Side-chain swaps in a minibinder against a Kovacikia minuta C2 family cysteine protease

Target protease, possibly a single domain of it: MALWSSLIEKAYAVVANNTYAGIHRGNSGDALKHITGLEVDQLQIQPNLYFFGGFSEDSLLEKIGNALNRKQAVVLGTPKGSQSGTVGLVDDHAFVPIKVNYSQKTVDLYNPQDGKTKTFSVSVIRKYCDFIWITKI

Starting binder, 78 residues: QFYRPSDEAFEVVDEFKAEFANPDDTQEENRRRFEAKRGDLARSPRIKKMRKRIAKLKDPEDRQTLEAQLDAFEAAAQ

In silico complex, binder last:
């Protein structure tokens, strides 16, 4: 069971490390689909009035939290040039949400590059991430 | 081409989505519904109010980006 959990985390790490580039070219949904065997929704976190892209803080928390409660895989991406390092994230990188705290409006993000989990406010996530990918049920 | 709004511009985006988005729908479903209402939106005081709010944003990148997005939205095809 620990070996299975480690293999799943390593698969997420491969998808997470390569997802940003593939997602901008349409490949990231295919990569996550390949690993999970599931269809994947791509939703825009970056604000865009024309495409209704973006989330309020509460709707982003709800979207992530509902997906985790449903045992769906969730990946967040930071784009190149986002300056995510200024807030403790990593540029051009994928993160795995593992827990939502609704009262504090935070999300625990697993970083597959260093294997660490850190807590970020939804305000930070909304400002620095561009897309969220969620496997379909 | 990542655009990160200032805090003031995020307030405008949140207001826009609260006025015009159905939270139970996908982003694409909301876009389609909003596009289907294009004729009504040309007459809408809420859209005119939103343009005035955007025009008063302090950051010029915020103004330019959100105005262009709203222009593209209002010009979206039928």
């Amino acid at each position: 069971m620990a070996l299975w959990s480690s293999l799943i985390e390593k698969a997420y790490a491969v998808v997470a490390n390569n997802t940003y580039a593939g997602i901008h070219r349409g490949n990231s949904g295919d990569a996550l689909k390949h690993i999970t065997g599931l269809e994947v929704d791509q939703l825009q976190i970056q604000p865009n009035l024309y495409f209704f892209g973006g989330f309020s803080e509460d709707s982003l928390l709800e979207k992530i939290g509902n997906a985790l409660n449903r045992k769906q895989a969730v990946v967040l991406g930071t784009p190149k040039g986002s300056q995510s390092g200024t807030v403790g994230l990593v540029d051009d990188h994928a993160f795995v949400p593992i827990k939502v705290n609704y009262s504090q409006k935070t999300v625990d993000l697993y970083n597959p590059q260093d294997g660490k989990t850190k807590t970020f406010s939804v305000s930070v996530i909304r400002k620095y991430c561009d897309f969220i990918w969620i496997t379909k049920i | 081409q990542f655009y990160r709004p200032s805090d003031e511009a995020f307030e405008v985006v949140d207001e826009f989505k609260a006025e015009f988005a159905n939270p139970d729908d996908t982003q694409e479903e909301n876009r389609r519904r909003f596009e289907a209402k294009r004729g009504d939106l040309a007459r809408s005081p809420r859209i005119k109010k939103m343009r005035k709010r955007i025009a008063k944003l302090k950051d010029p990148e915020d103004r330019q980006t959100l105005e262009a997005q709203l222009d593209a939205f209002e010009a979206a095809a039928q």

The site centred on a target loop running from Q46 to F52. The binder's helix 1 lay against its P47 and L49, helix 2 against F52, and helix 4 against L49 and Y50. Beside the loop, target R126 and K127 formed salt bridges with binder D14 and D7. All structures and outcomes here were predicted, and none was measured. Each mutant was built on the best design so far, the incumbent, and compared with it.

Mutant 1. V13I scored far above the starting design and became the incumbent. In helix 1, valine had touched target P47 and L49; isoleucine kept both and also reached N48. The extra carbon probably filled space against the loop, although binder K17 lost its hydrogen bond to the backbone of target F52.

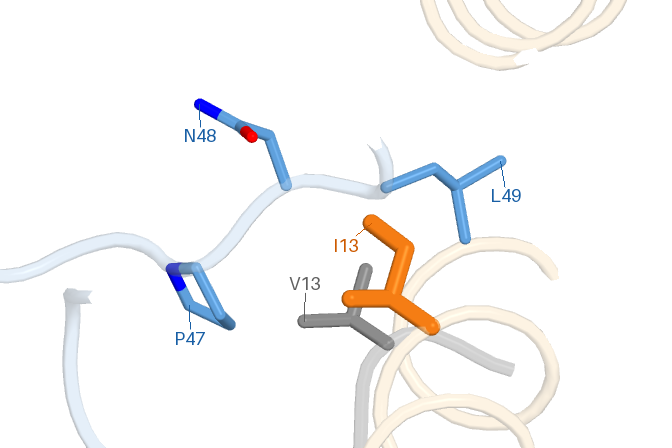
V13I beside target P47, N48 and L49, with the old side chain gray, the new one orange and target residues blue. These views use one predicted model apiece and draw its polar contacts as dashes; the text follows the consensus of the predictions, so the two can differ.

Mutant 2. F73V scored below the incumbent. The helix 4 phenylalanine had only grazed target L49 and Y50, while valine rested against Y50. Elsewhere, binder F10 left target Q46, and binder R38 lost its hydrogen bond to the backbone of target Y50. The larger ring may have helped hold neighbouring side chains in place.

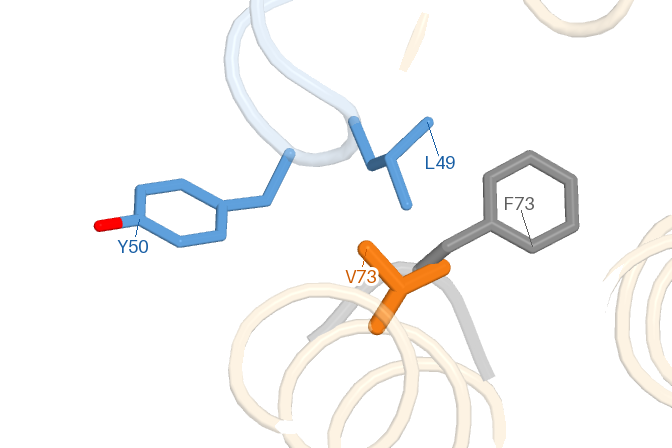
F73V with target L49 and Y50.

Mutant 3. F2L/R31Y/A72P scored far below the incumbent. The original residues had met the target around Q46, P79, S82 and D130 (binder F2), at F52 (binder R31) and at Y50 (binder A72), but the mutant could not be placed reliably. Proline may have disrupted helix 4, though the swaps were not tested apart.

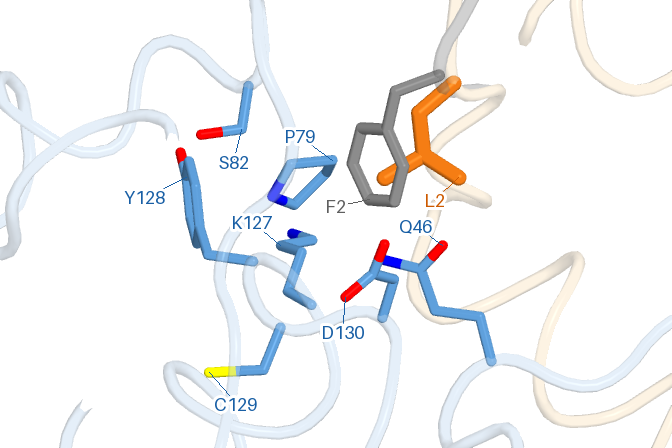
F2L with target Q46, P79, S82, Y128 and D130.

Mutant 4. With F16Y, the design scored below the incumbent. Both rings lay against target L49 from helix 1, but binder F34 lost touch with target Y50. The added hydroxyl may have been a poor fit beside a nonpolar leucine.

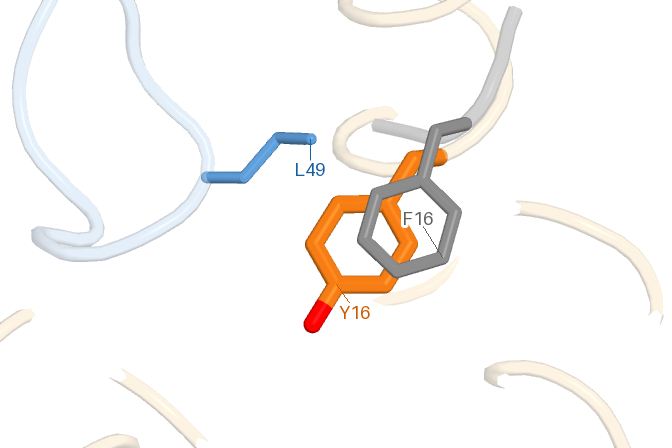
F16Y next to target L49.

Mutant 5. L66M, in helix 4, scored below the incumbent. Methionine met target L49 just as leucine had, so the contacts did not explain the drop.

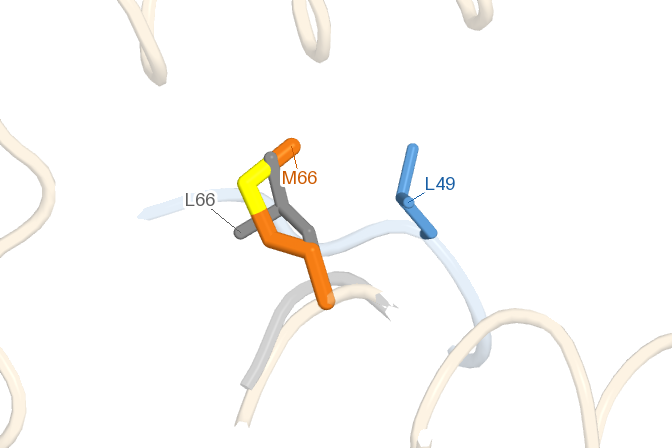
L66M next to target L49.

Mutant 6. F10R scored below the incumbent. The helix 1 phenylalanine had spanned target Q46, P47, R126 and K127. Arginine kept P47 and hydrogen-bonded to Q46, but brought its positive charge close to R126, and the salt bridge from binder D7 to target K127 disappeared. An uncharged ring seemed better suited to lying between a proline and the long stems of basic side chains.

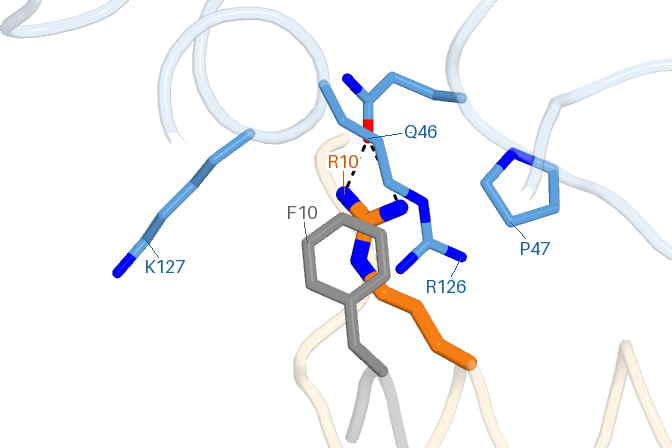
F10R among target Q46, P47, R126 and K127.

Mutant 7. R38W scored far below the incumbent. From helix 2, arginine had hydrogen-bonded to the backbone of target Y50, whereas tryptophan found no lasting partner. Binder F10, N30 and F34 also lost contacts with the target loop. A rigid aromatic probably could not substitute for arginine's long, flexible hydrogen-bond donor.

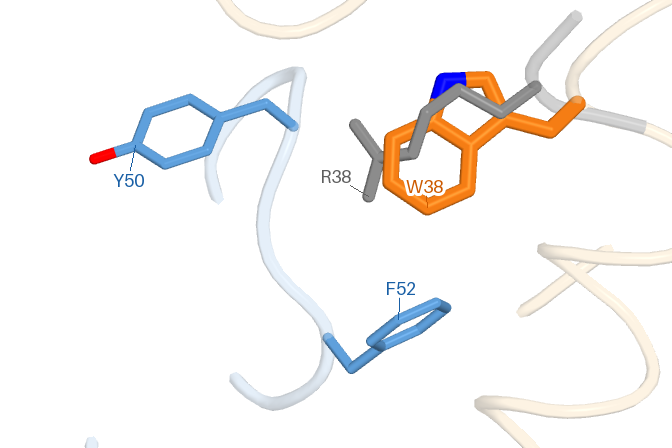
R38W with target Y50 and F52.

Mutant 8. Together, F16L/N30T/F34I scored below the incumbent. Binder L16 and T30 only brushed target L49 and F52, respectively. Binder F34 had covered target Y50, F51 and F52, but isoleucine reached F52 alone. Thinner coverage of the loop may have outweighed new hydrogen bonds to the backbone of target G54, with no single swap clearly responsible.

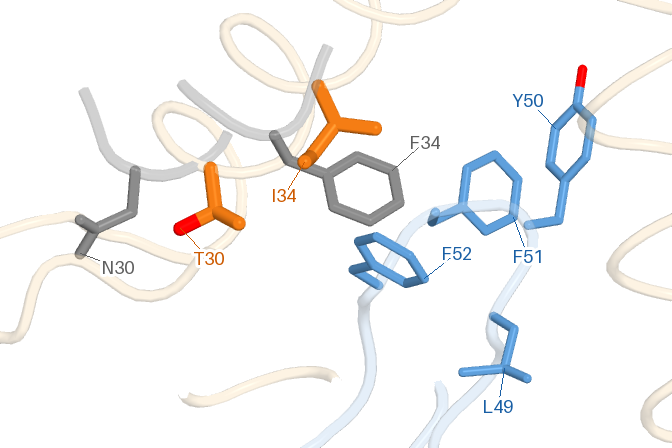
F34I and N30T with target L49, Y50, F51 and F52.

Mutant 9. F16I/Q27W/R38Y scored far below the incumbent. Binder I16 still met target L49, while position 27 in helix 2 traded target F52 for G54, F55 and S59. Tyrosine at 38 lost the hydrogen bond to the target Y50 backbone. That echoed R38W, though the other swaps could have contributed.

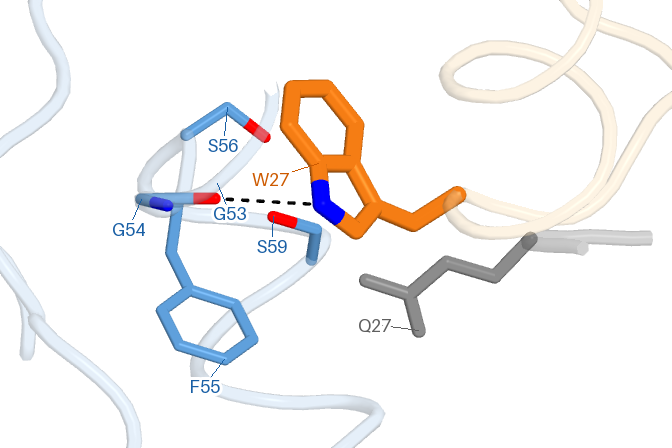
Q27W with target G54, F55 and S59, the old binder laid onto the new pose.

Mutant 10. The combination I13L/F73K/A76I scored far below the incumbent. Binder L13 touched the same target residues as isoleucine, and K73 gained a hydrogen bond to the target Y50 backbone. However, binder I76 only skimmed Y50, and binder F16 came away from target L49. The helices may have sat differently on the loop, but the cause was not isolated.

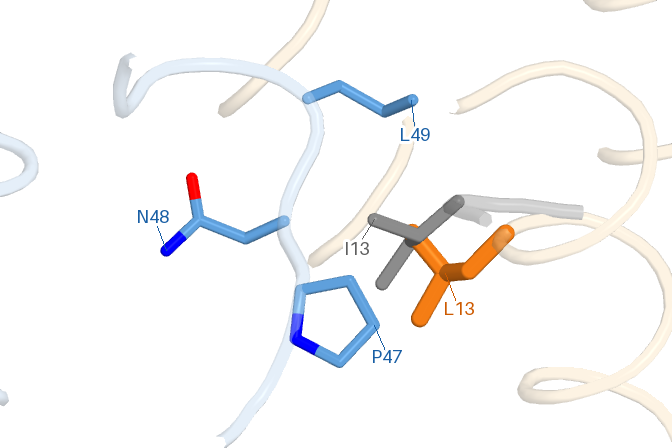
I13L with target P47, N48 and L49, the old binder laid onto the new pose.

Mutant 11. A72Y scored above the incumbent and replaced it, carrying V13I along. Alanine in helix 4 had already touched target Y50, and tyrosine plausibly gave that ring a broader surface to lie against. Farther off, binder P23 gained contact with target E62 and binder Q27 with target L43, while binder N30 slipped from target F52.

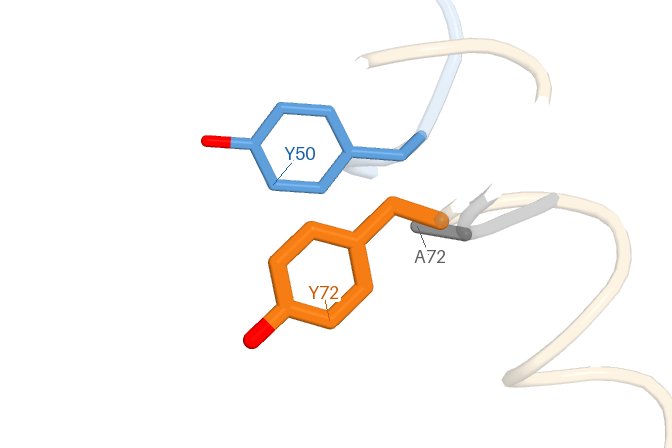
A72Y against target Y50.

Mutant 12. F2H/P23K/N30D scored above the incumbent, and all three swaps were carried forward. Histidine at 2 gave up phenylalanine's contacts with target Q46, P79, S82, Y128 and D130. Binder K23, in a loop, stayed against target E62, and D30 met target F52 more fully than asparagine had. Binder D24 gained a salt bridge to target R70, and binder R4 a hydrogen bond to the target K127 backbone. These polar links may have helped, but no one swap could be credited.

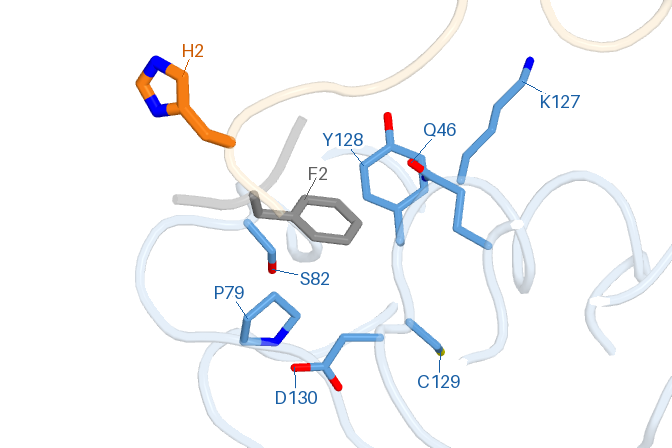
F2H with target Q46, P79, S82, Y128 and D130.

Mutant 13. D14N scored far below the incumbent. The helix 1 aspartate had formed a salt bridge with target R126, and with asparagine no dependable binding arrangement emerged. Since the two side chains are nearly the same size, the negative charge was probably what mattered.

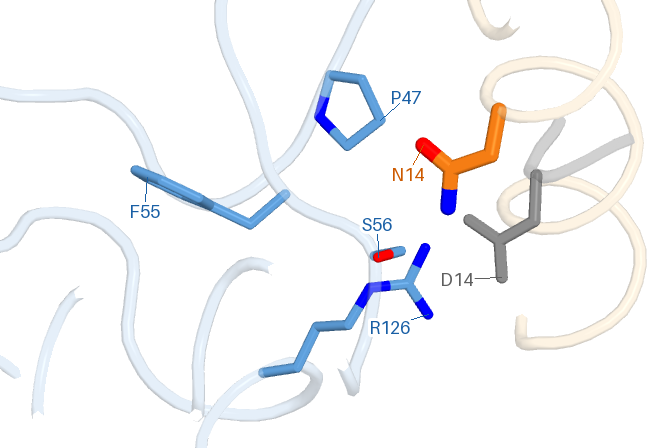
D14N with target P47, F55, S56 and R126.

Mutant 14. With F73M, the design scored far below the incumbent. Phenylalanine by now lay against both target L49 and Y50, and methionine kept only Y50. Binder D24 also lost its links to target N66 and R70, and binder D30 left target F52. As with valine, removing the ring seemed to unsettle contacts well beyond this position.

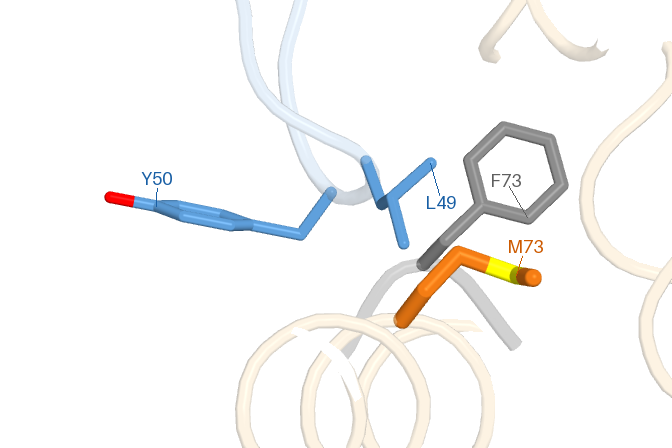
F73M with target L49 and Y50.

Mutant 15. F10E/D30Y/Y72W scored far below the incumbent. The replaced residues had met the target around P47 and R126 (binder F10), at F52 (binder D30) and at Y50 (binder Y72). The mutant's position was too uncertain to read new contacts. The result fitted a preference for an uncharged ring at 10 without isolating it.

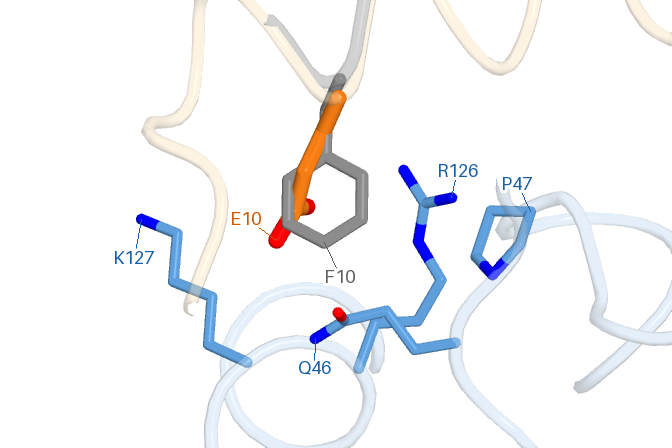
F10E with target Q46, P47, R126 and K127, the mutant laid onto the earlier design's pose.

Mutant 16. F34Y scored about level with the incumbent and was not kept. Tyrosine preserved the helix 2 contacts with target Y50, F51 and F52 and added a hydrogen bond to the Y50 backbone. That bond may only have repaid the cost of taking the hydroxyl out of water.

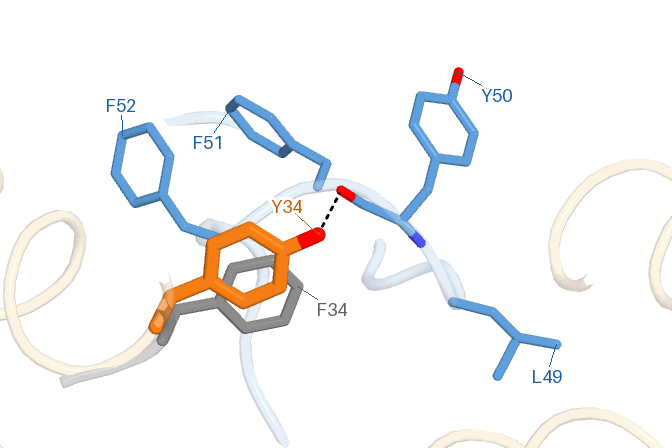
F34Y with target L49, Y50, F51 and F52.

Mutant 17. M50D, in the binder's helix 3, scored far below the incumbent. Methionine had touched target L49, but aspartate made no persistent contact, and binder R4 and D24 lost polar links to the target. A short, charged side chain was probably ill suited to the nonpolar surroundings of L49.

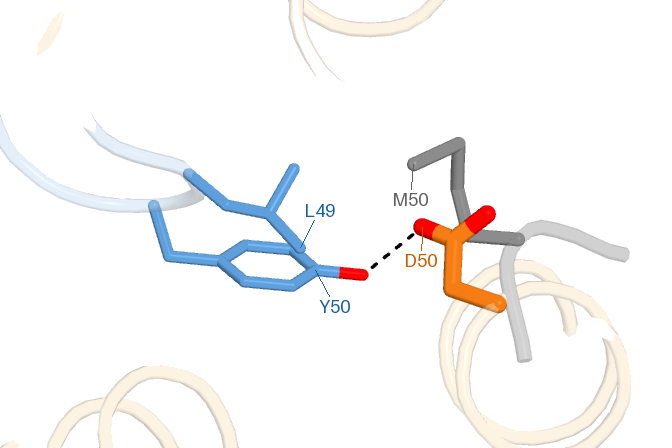
M50D with target L49 and Y50.

Mutant 18. P5G/K17F/L66S scored far below the incumbent. Binder P5 had touched target Q46, binder L66 had touched target L49, and binder K17 had hydrogen-bonded to the backbone of target N48, F51 and G53. The mutant had no trustworthy placement. Phenylalanine cannot donate those bonds, and serine offers little nonpolar surface, so several losses may have combined.

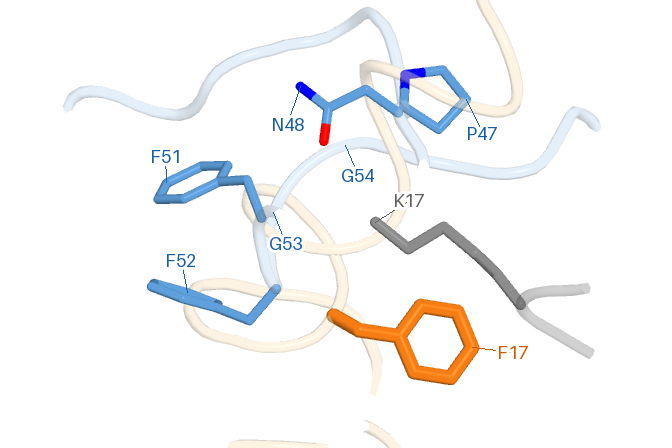
K17F with target N48, F51, F52 and G53, the mutant laid onto the earlier design's pose.

Mutant 19. R31E scored far below the incumbent. Glutamate in helix 2 still lay against target F52, and binder Q27 gained contact with it too, so the contacts left the drop unexplained. Arginine's positive charge may have suited the aromatic ring or stabilised the binder itself.

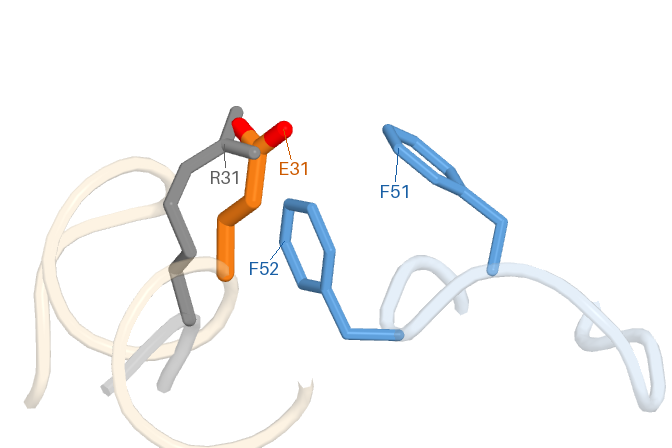
R31E with target F51 and F52.

The best design overall was mutant 12, carrying F2H/V13I/P23K/N30D/A72Y. It scored far above the start, and its interface was predicted with confidence.

Final binder: QHYRPSDEAFEVIDEFKAEFANKDDTQEEDRRRFEAKRGDLARSPRIKKMRKRIAKLKDPEDRQTLEAQLDYFEAAAQ

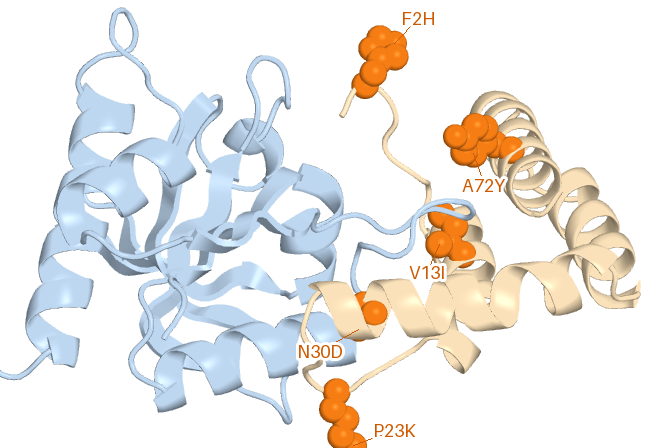
The whole final complex, with the target pale blue, the binder pale orange and side chains that differ from the start as orange spheres.

For this target, the predictions favored close nonpolar coverage of the P47 to F52 loop. On the binder, that meant isoleucine at 13 against target P47, N48 and L49, with F16, M50, L66 and F73 gathered around L49. Tyrosine at binder 72 suited target Y50, phenylalanine or tyrosine at 34 covered Y50 through F52, and phenylalanine at 10 spanned from P47 to R126 and K127.

Around that core, the predictions favored a negative charge at binder 14 facing target R126, and arginines at binder 31 and 38, although R38 was not among the final modelled contacts. The best design also paired binder D7 with target K127 and binder D24 with target K63 and R70, while binder K17 bonded to the loop backbone. None of those positions was swapped alone. The changes to avoid, by these predictions, were neutralising D14, putting charge at 10 or 50, reversing it at 31, placing an aromatic at 38 and removing the ring at 73. Even the mild swaps F16Y and L66M beside target L49 were disfavored.